The target is a response regulatory domain-containing protein from Alphaproteobacteria, possibly a single domain of it.

Target sequence: MSAPSRRPLVLLLAGDELTRRISTSCLEAFDYEVVSARTAEEAERLLLSLHATRRVDVVITDADVRDAVDGLSLASVARCLDPTVSVIYTARLPYRIPENKKVSGAPCLRTPYHGHQLVGLIGGLRLPAAGNRAA

The site combines helical surface with neighbouring loops, and the binder is an antibody Fv.

Starting design: VH: QVQLQESGPGLVKPSETLSLTCTVSGFLSRPYSYHWVRQAPGKGLEWLGVITYFGFTAYNTPFTSRLTISVDTSKNQFSLKLSSVTAADTAVYYCARSLGRVLDHWGQGTLVTVSS VL: EIVLTQSPDFQSVTPKEKVTITCRASQSVSSLLHWYQQKPDQSPKLLIKHASTLQSGIPSRFSGSGSGTDFTLTINSLEAEDAATYYCQQAFYDDLTFGQGTKLEIK

Computed backbone of the complex, before any changes:
């Protein structure tokens, strides 16, 4: 029974519907709670609303989502809200993300990816001895 | 440089509604949120609630039945209404801006006295 | 309900001395603990965010440390203008709460 302990909450920004569905299903199978969004503006609204009442543990952000709010700015906002939040970028071309626009300690995952790669990355980031020890 | 300024009546009768407005000298903008905090004379700070730039609210639990916070982005304002006030609601009321519930800019405060 | 207990409630201090104020949370707040200064008849001013990050424009004599339940605000080489009441604030739980305050006065 997991009712007294809170499942880690993942905010997932993925523009592609199939990617969003598959990633959500995989994360939920590994006991993560997932809230997802198609656009960065919607993801930001969710982030602010969720943070007002609960902590978001992981932000997975699609760097290829481009609108008035984008995936890179979402990661920056998430780290402003909680400097310890785990961030993973996803992109078709990760090398095109300027290094100086990425938050520290945030790996990039090339799309298309397998859902277990996300789970593995989250596990690695959340390990206390090897994870993000400095901002 | 954001500036916030509270306005509203300084005297409110018991059982009536306290109503205040905060004017923000920039735009009410993402990703900021806006708060009301009060301080009874000689006492510490008490958080009342928050509103996001898009209207999502969260209230401190003791105030959920009496407190309403609203936003008017066209006027760069957000407002507080506190119903059924008593002398215990006498305080300096501050508005503040936050990112991540870090209150980085505060108004000057306005004293509201609840008295018959 | 989360309670933040500051120590001391009041301290009379000599200029140039090092001053330490503590804040203890009844439950872990991770690093989501912030410090504010309130001078007489003024609104609060943010000093330190996220336990240890100095806010822009704040003198470097101020520093913060801690995580979990125990936090410290330090003023290295106190100046007369630092006479004020200091508050800690947690942002980890739904309802934001402040400590009861620590008043510093100059001897």
């Amino acid at each position: 029974m997991s009712a007294p302990s809170r499942r880690p909450l993942v905010l997932l920004l993925a523009g592609d519907e199939l990617t969003r569905r598959i990633s959500t299903s995989c994360l939920e199978a590994f006991d993560y709670e997932v809230v997802s969004a198609r656009t960065a503006e919607e993801a930001e609204r969710l982030l602010l609303s969720l943070h007002a009442t609960r902590r978001v543990d992981v932000v997975i952000t699609d760097a290829d989502v481009r609108d008035a709010v984008d995936g890179l700015s979402l990661a920056s906002v998430a780290r402003c809200l909680d400097p310890t939040v785990s961030v993973i970028y996803t992109a078709r071309l990760p090398y095109r993300i300027p290094e100086n626009k990425k938050v520290s300690g945030a790996p990039c995952l090339r799309t298309p990816y397998h859902g277990h790669q996300l789970v593995g990355l989250i596990g690695g980031l959340r390990l206390p001895a090897a994870g993000n020890r400095a901002a | 440089q954001v500036q916030l300024q509270e306005s509203g009546p300084g005297l409110v009768k018991p059982s009536e509604t306290l109503s205040l407005t905060c004017t923000v000298s920039g735009f009410l903008s993402r990703p900021y949120s806006y708060h009301w905090v009060r301080q009874a004379p000689g006492k510490g700070l008490e958080w009342l609630g928050v509103i996001t730039y898009f209207g999502f609210t969260a209230y401190n639990t003791p105030f959920t039945s009496r407190l309403t916070i609203s936003v008017d982005t066209s006027k760069n304002q957000f407002s507080l209404k506190l119903s059924s006030v008593t002398a215990a609601d006498t305080a300096v009321y501050y508005c503040a801006r936050s990112l991540g519930r870090v209150l980085d800019h505060w108004g000057q405060g306005t004293l509201v006295t609840v008295s018959s | 309900e989360i309670v933040l207990t500051q120590s001391p409630d009041f301290q009379s201090v000599t200029p140039k001395e090092k001053v330490t104020i503590t804040c203890r949370a009844s439950q872990s707040v991770s690093s989501l603990l912030h410090w504010y200064q309130q001078k007489p008849d003024q609104s609060p001013k943010l000093l330190i965010k996220h336990a240890s990050t100095l806010q822009s424009g704040i003198p470097s004599r101020f520093s913060g440390s801690g995580s979990g339940t125990d936090f410290t605000l330090t003023i290295n080489s106190l100046e007369a203008e630092d006479a004020a009441t200091y508050y800690c604030q947690q942002a980890f739980y739904d309802d934001l709460t402040f400590g009861q305050g620590t008043k510093l006065e100059i001897k």

Binder residues carry H: (heavy chain) or L: (light chain), target residues have no prefix, and numbering is sequential along each chain. The site lies within Glu44 to Arg55 and Val77 to Thr84.

All structures and outcomes here come from computation, not experiment. Each candidate is built on and compared with the reference, the best design so far.

## H:G100R

Problem: What does H:G100R do in CDR-H3?

Solution: Predicted binding is far weaker. H:Gly100 only grazes His51 and Leu81, and the arginine variant cannot be placed reliably. The loop may need glycine's small size or flexibility.

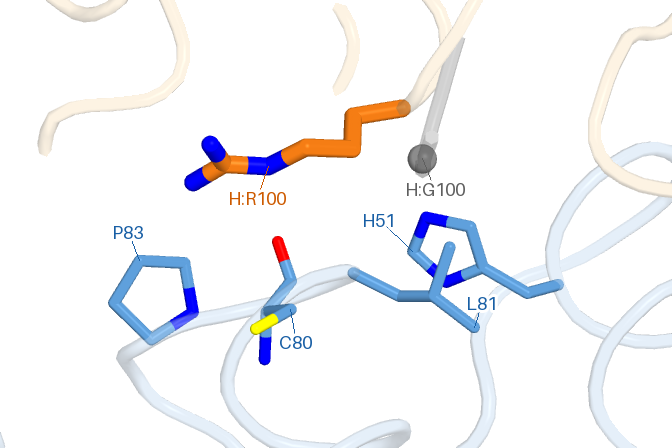
H:G100R near His51, Cys80, Leu81 and Pro83, with the old side chain gray, the new one orange and target residues blue. Each close-up shows one of several predicted models, with close polar atoms joined by dashes; the text counts only contacts that most of the models share.

## L:D94R

Problem: How does the charge reversal L:D94R fare in CDR-L3?

Solution: It ranks worse. L:Asp94 brushes Thr53 and Arg54, while the candidate's pose is uncertain. A positive charge may be unwelcome near Arg54.

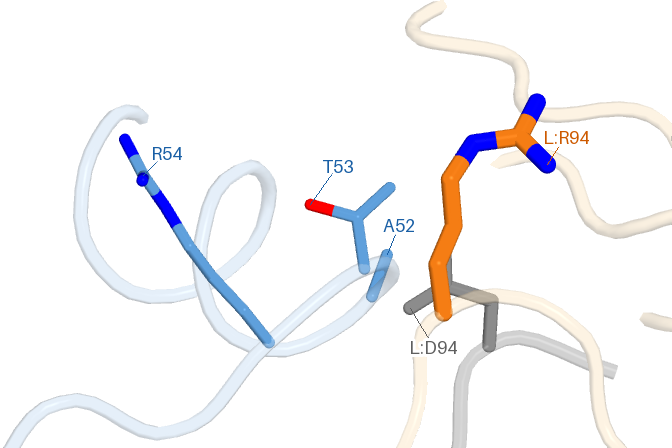
L:D94R beside Ala52, Thr53 and Arg54.

## L:D94Y

Problem: What about a neutral aromatic ring there, L:D94Y?

Solution: The candidate comes out far behind in the prediction. No dependable pose emerges, but tyrosine may add crowding near Thr53 and Arg54 to the loss of negative charge.

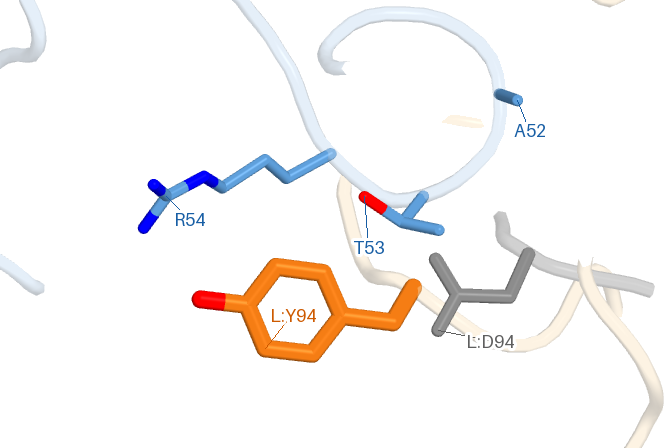
L:D94Y with Ala52, Thr53 and Arg54.

## H:R101Q

Problem: What follows from H:R101Q in CDR-H3?

Solution: Predicted binding is sharply reduced. H:Arg101 rests against Ala52, whereas glutamine's contacts are unresolved. Glutamine is still polar, so arginine's reach or charge probably matters.

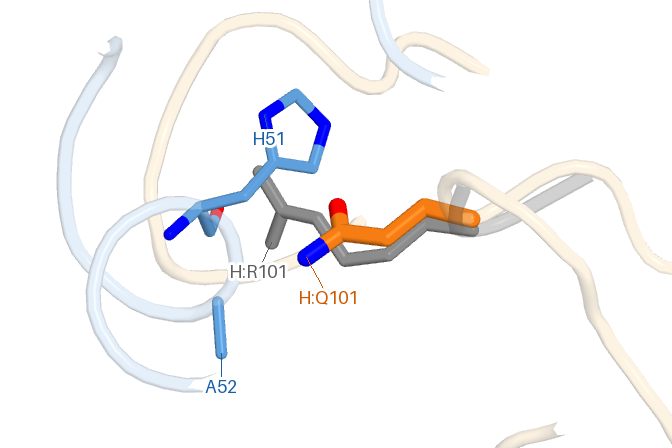
H:R101Q laid onto the reference pose, with His51 and Ala52.

## H:G100Y

Problem: How does CDR-H3 respond to H:G100Y?

Solution: The candidate ranks far worse. Glycine's light contact with His51 and Leu81 gives way to an uncertain pose. Since tyrosine is neutral, bulk or lost flexibility is a likelier cause than charge.

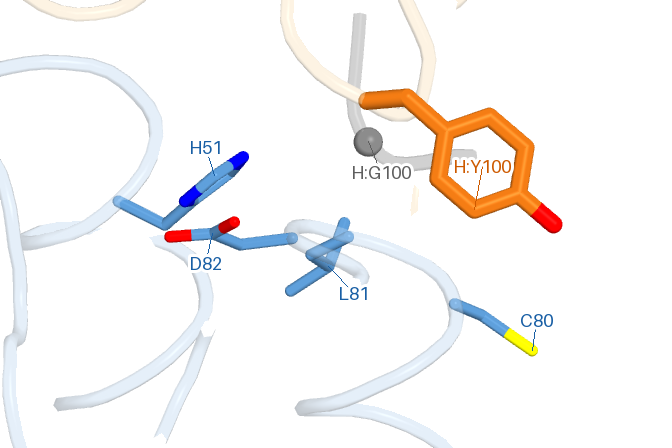
H:G100Y among His51, Cys80, Leu81 and Asp82.

## L:H50S

Problem: What is the effect of L:H50S in CDR-L2?

Solution: Predicted binding is weaker. L:His50 lies against Pro83, a ring-to-ring contact that serine is probably too small to replace, though the candidate's placement is unclear.

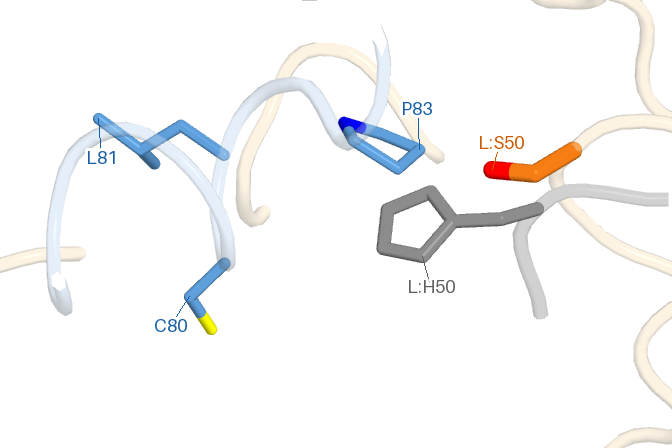
L:H50S near Cys80, Leu81 and Pro83.

## L:D94T

Problem: Does a small polar side chain, L:D94T, suit CDR-L3?

Solution: It comes out behind in the prediction. Its position relative to Thr53 and Arg54 is uncertain. Arginine, tyrosine and threonine all remove the carboxylate, suggesting that negative charge helps here.

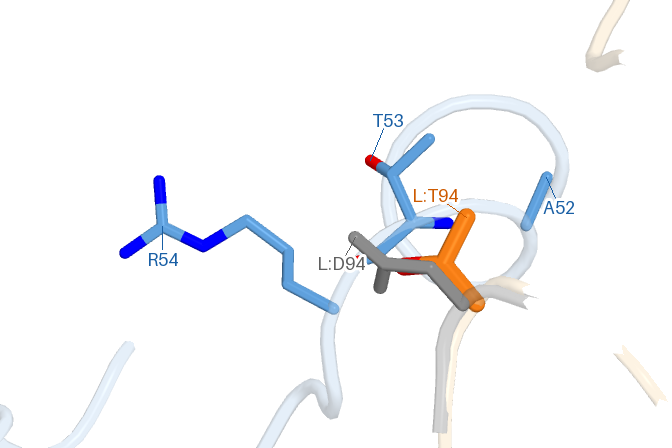
L:D94T laid onto the reference pose, with Ala52, Thr53 and Arg54.

## H:F54V

Problem: What happens with H:F54V in CDR-H2?

Solution: Predicted binding is reduced. H:Phe54 presses against Arg45 and Leu48. Valine yields no trustworthy pose and, although hydrophobic, probably lacks the ring's reach.

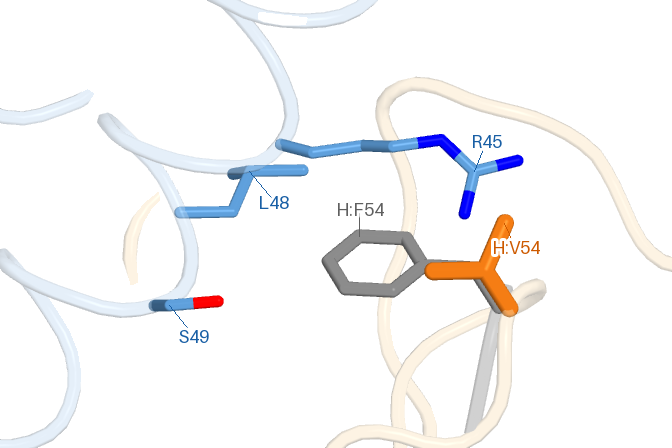
H:F54V laid onto the reference pose, with Arg45, Leu48 and Ser49.

## H:P31Y

Problem: How does H:P31Y fare in CDR-H1?

Solution: It ranks better and becomes the reference. H:Pro31 hardly reaches Leu48, whereas tyrosine settles against it. H:Phe54 loses its own Leu48 contact, but covering this hydrophobic side chain with the new ring appears to be worth the trade.

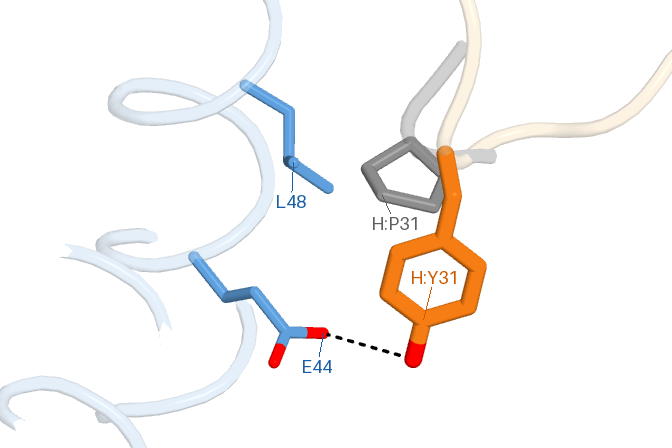
H:P31Y with Glu44 and Leu48, the old binder laid onto the new pose.

## L:F92Y

Problem: What does an added hydroxyl, L:F92Y, do in CDR-L3?

Solution: Predicted binding is essentially unchanged, and phenylalanine stays. Both rings lie against Arg55, suggesting that their shared aromatic surface supplies the contact.

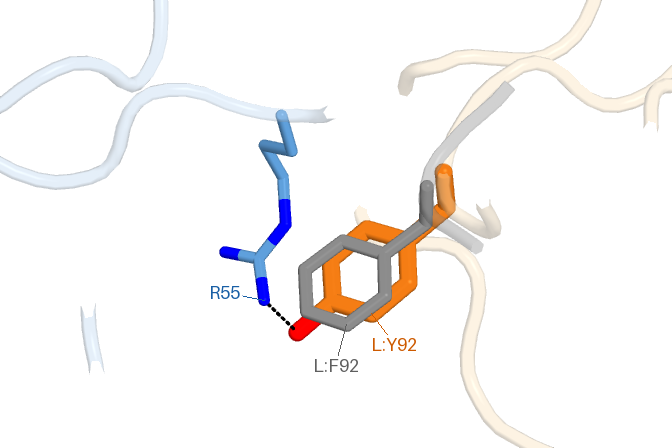
L:F92Y beside Arg55.

## H:F56T

Problem: How does CDR-H2 respond to H:F56T?

Solution: Predicted binding is improved, and the substitution is kept. H:Phe56 leans on Ser49, while threonine only skims Ser49 and Thr53. Lighter contact does not itself explain the gain, though a small hydroxyl-bearing residue may suit this polar patch.

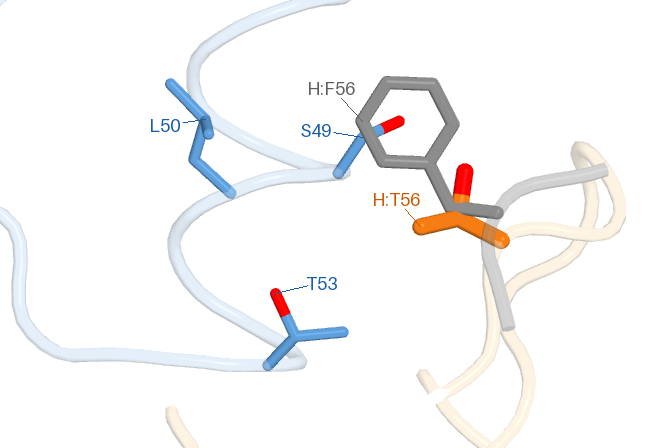
H:F56T near Ser49, Leu50 and Thr53.

## L:L32Y

Problem: What follows from L:L32Y in CDR-L1?

Solution: The candidate comes out ahead in the prediction and becomes the reference. L:Leu32 contacts Asp82; tyrosine packs against both Arg55 and Asp82 and hydrogen-bonds to Asp82 and Thr84. A ring with a polar tip plausibly matches these loops better than a purely hydrophobic side chain.

Elsewhere, H:Phe54 regains Leu48, H:Thr56 settles against Ser49, and L:Phe92 adds a backbone hydrogen bond to Arg55. L:Asp94 loses a salt bridge with Arg6.

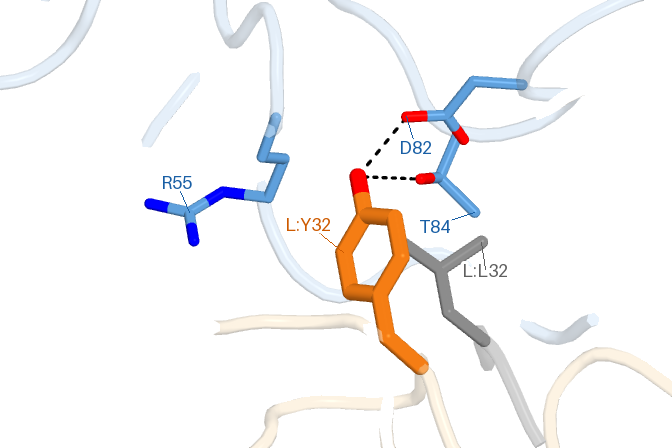
L:L32Y with Arg55, Asp82 and Thr84.

## H:G100W

Problem: What does tryptophan, H:G100W, do in CDR-H3?

Solution: Predicted binding is much weaker. Where glycine skims His51 and Leu81, tryptophan packs against Cys80 and Leu81 and hydrogen-bonds to the Cys80 backbone. However, H:Leu99 loses its packing with Leu81, as does H:Arg101 with Arg54. Bulk here seems to displace the neighbours, which could also explain the arginine and tyrosine results.

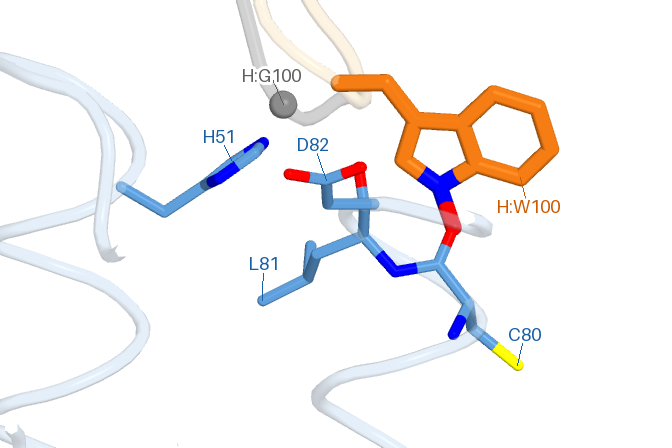
H:G100W among His51, Cys80, Leu81 and Asp82.

## H:R101Q revisited

Problem: How does H:R101Q fare on the current reference?

Solution: It again ranks far worse. H:Arg101 now lies along His51, Ala52, Thr53 and Arg54. The shorter, neutral glutamine gives no reliable pose and probably cannot span that stretch.

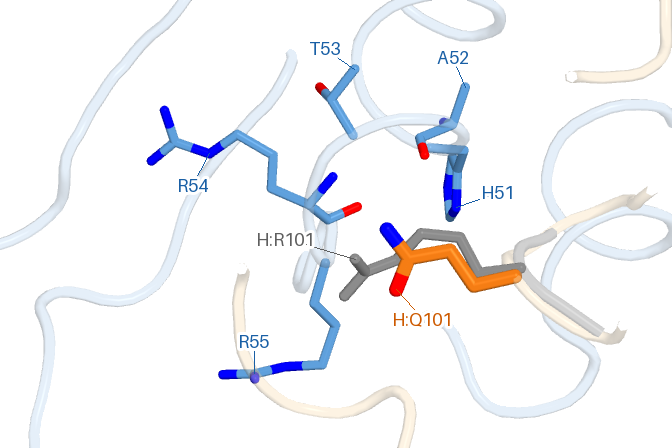
H:R101Q laid onto the reference pose, with His51 through Arg55.

## L:F92Y revisited

Problem: What does L:F92Y do with L:Tyr32 present?

Solution: It ranks about the same and is not kept. Both residues pack against Arg55 and make a backbone hydrogen bond to it. Tyrosine adds another hydrogen bond to Arg55, which may merely replace bonds to water.

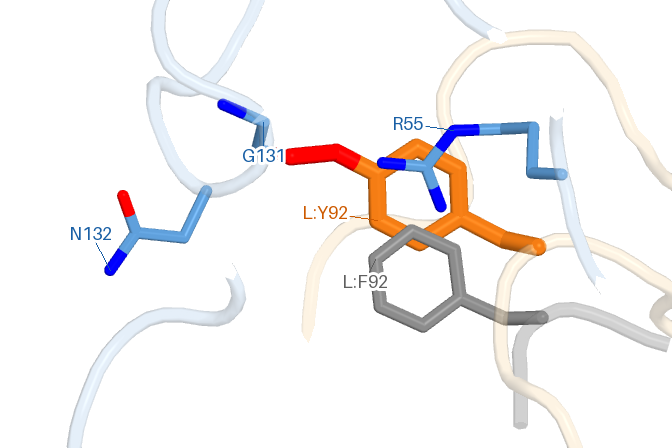
L:F92Y with Arg55, Gly131 and Asn132.

## H:S33T

Problem: What is the effect of an extra methyl group, H:S33T, in CDR-H1?

Solution: Predicted binding is greatly reduced. Serine and threonine both sit against Ala52, but H:Arg101 loses its packing with Ala52 and Arg54. The branched side chain may crowd a tight junction.

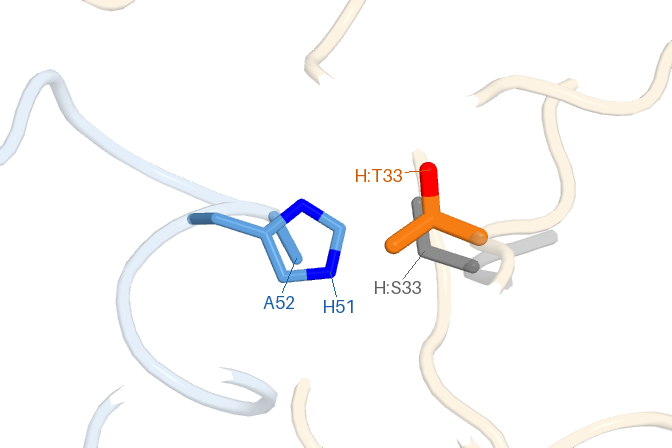
H:S33T beside His51 and Ala52.

## L:Q27S

Problem: What happens with L:Q27S in CDR-L1?

Solution: The prediction is about level, and glutamine stays. Neither residue holds a lasting contact with the target, which probably explains the tolerance.

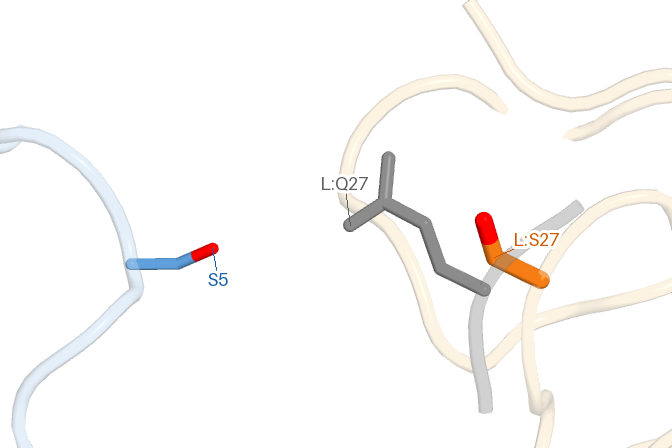
L:Q27S with Ser5.

## The resulting design

The best design carries H:P31Y, H:F56T and L:L32Y. It ranks far better than the start, and its interface is predicted with confidence.

Final design: VH: QVQLQESGPGLVKPSETLSLTCTVSGFLSRYYSYHWVRQAPGKGLEWLGVITYFGTTAYNTPFTSRLTISVDTSKNQFSLKLSSVTAADTAVYYCARSLGRVLDHWGQGTLVTVSS VL: EIVLTQSPDFQSVTPKEKVTITCRASQSVSSYLHWYQQKPDQSPKLLIKHASTLQSGIPSRFSGSGSGTDFTLTINSLEAEDAATYYCQQAFYDDLTFGQGTKLEIK

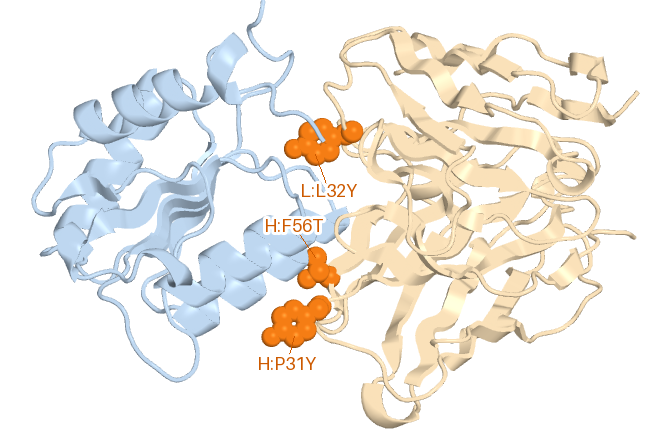
The final complex, with the target pale blue, the binder pale orange and side chains that differ from the start as orange spheres.

## What this target wants

On the helices, the predictions favor aromatic rings over nonpolar surface: H:Tyr31 on Leu48 and Val77, and H:Phe54 on Arg45 and Leu48. Small polar residues fit alongside, with H:Thr56 hydrogen-bonding to Ser49 and H:Ser33 against Ala52, while the long H:Arg101 spans His51 to Arg54. H:Arg30, H:Ala58 and H:Leu99 contact Leu48, Thr53 and Leu81 respectively, though no candidate tests them.

On the loops, they favor L:Tyr32 hydrogen-bonding to Asp82 and Thr84, the L:His50 ring on Pro83, and either phenylalanine or tyrosine at L:92 against Arg55.

They disfavor bulk at H:Gly100, branching at H:Ser33, shorter side chains at H:Arg101, H:Phe54 or L:His50, and, at least in the starting design, replacing L:Asp94. Added contacts alone do not ensure stronger predicted binding, especially when they come at the expense of H:Arg101.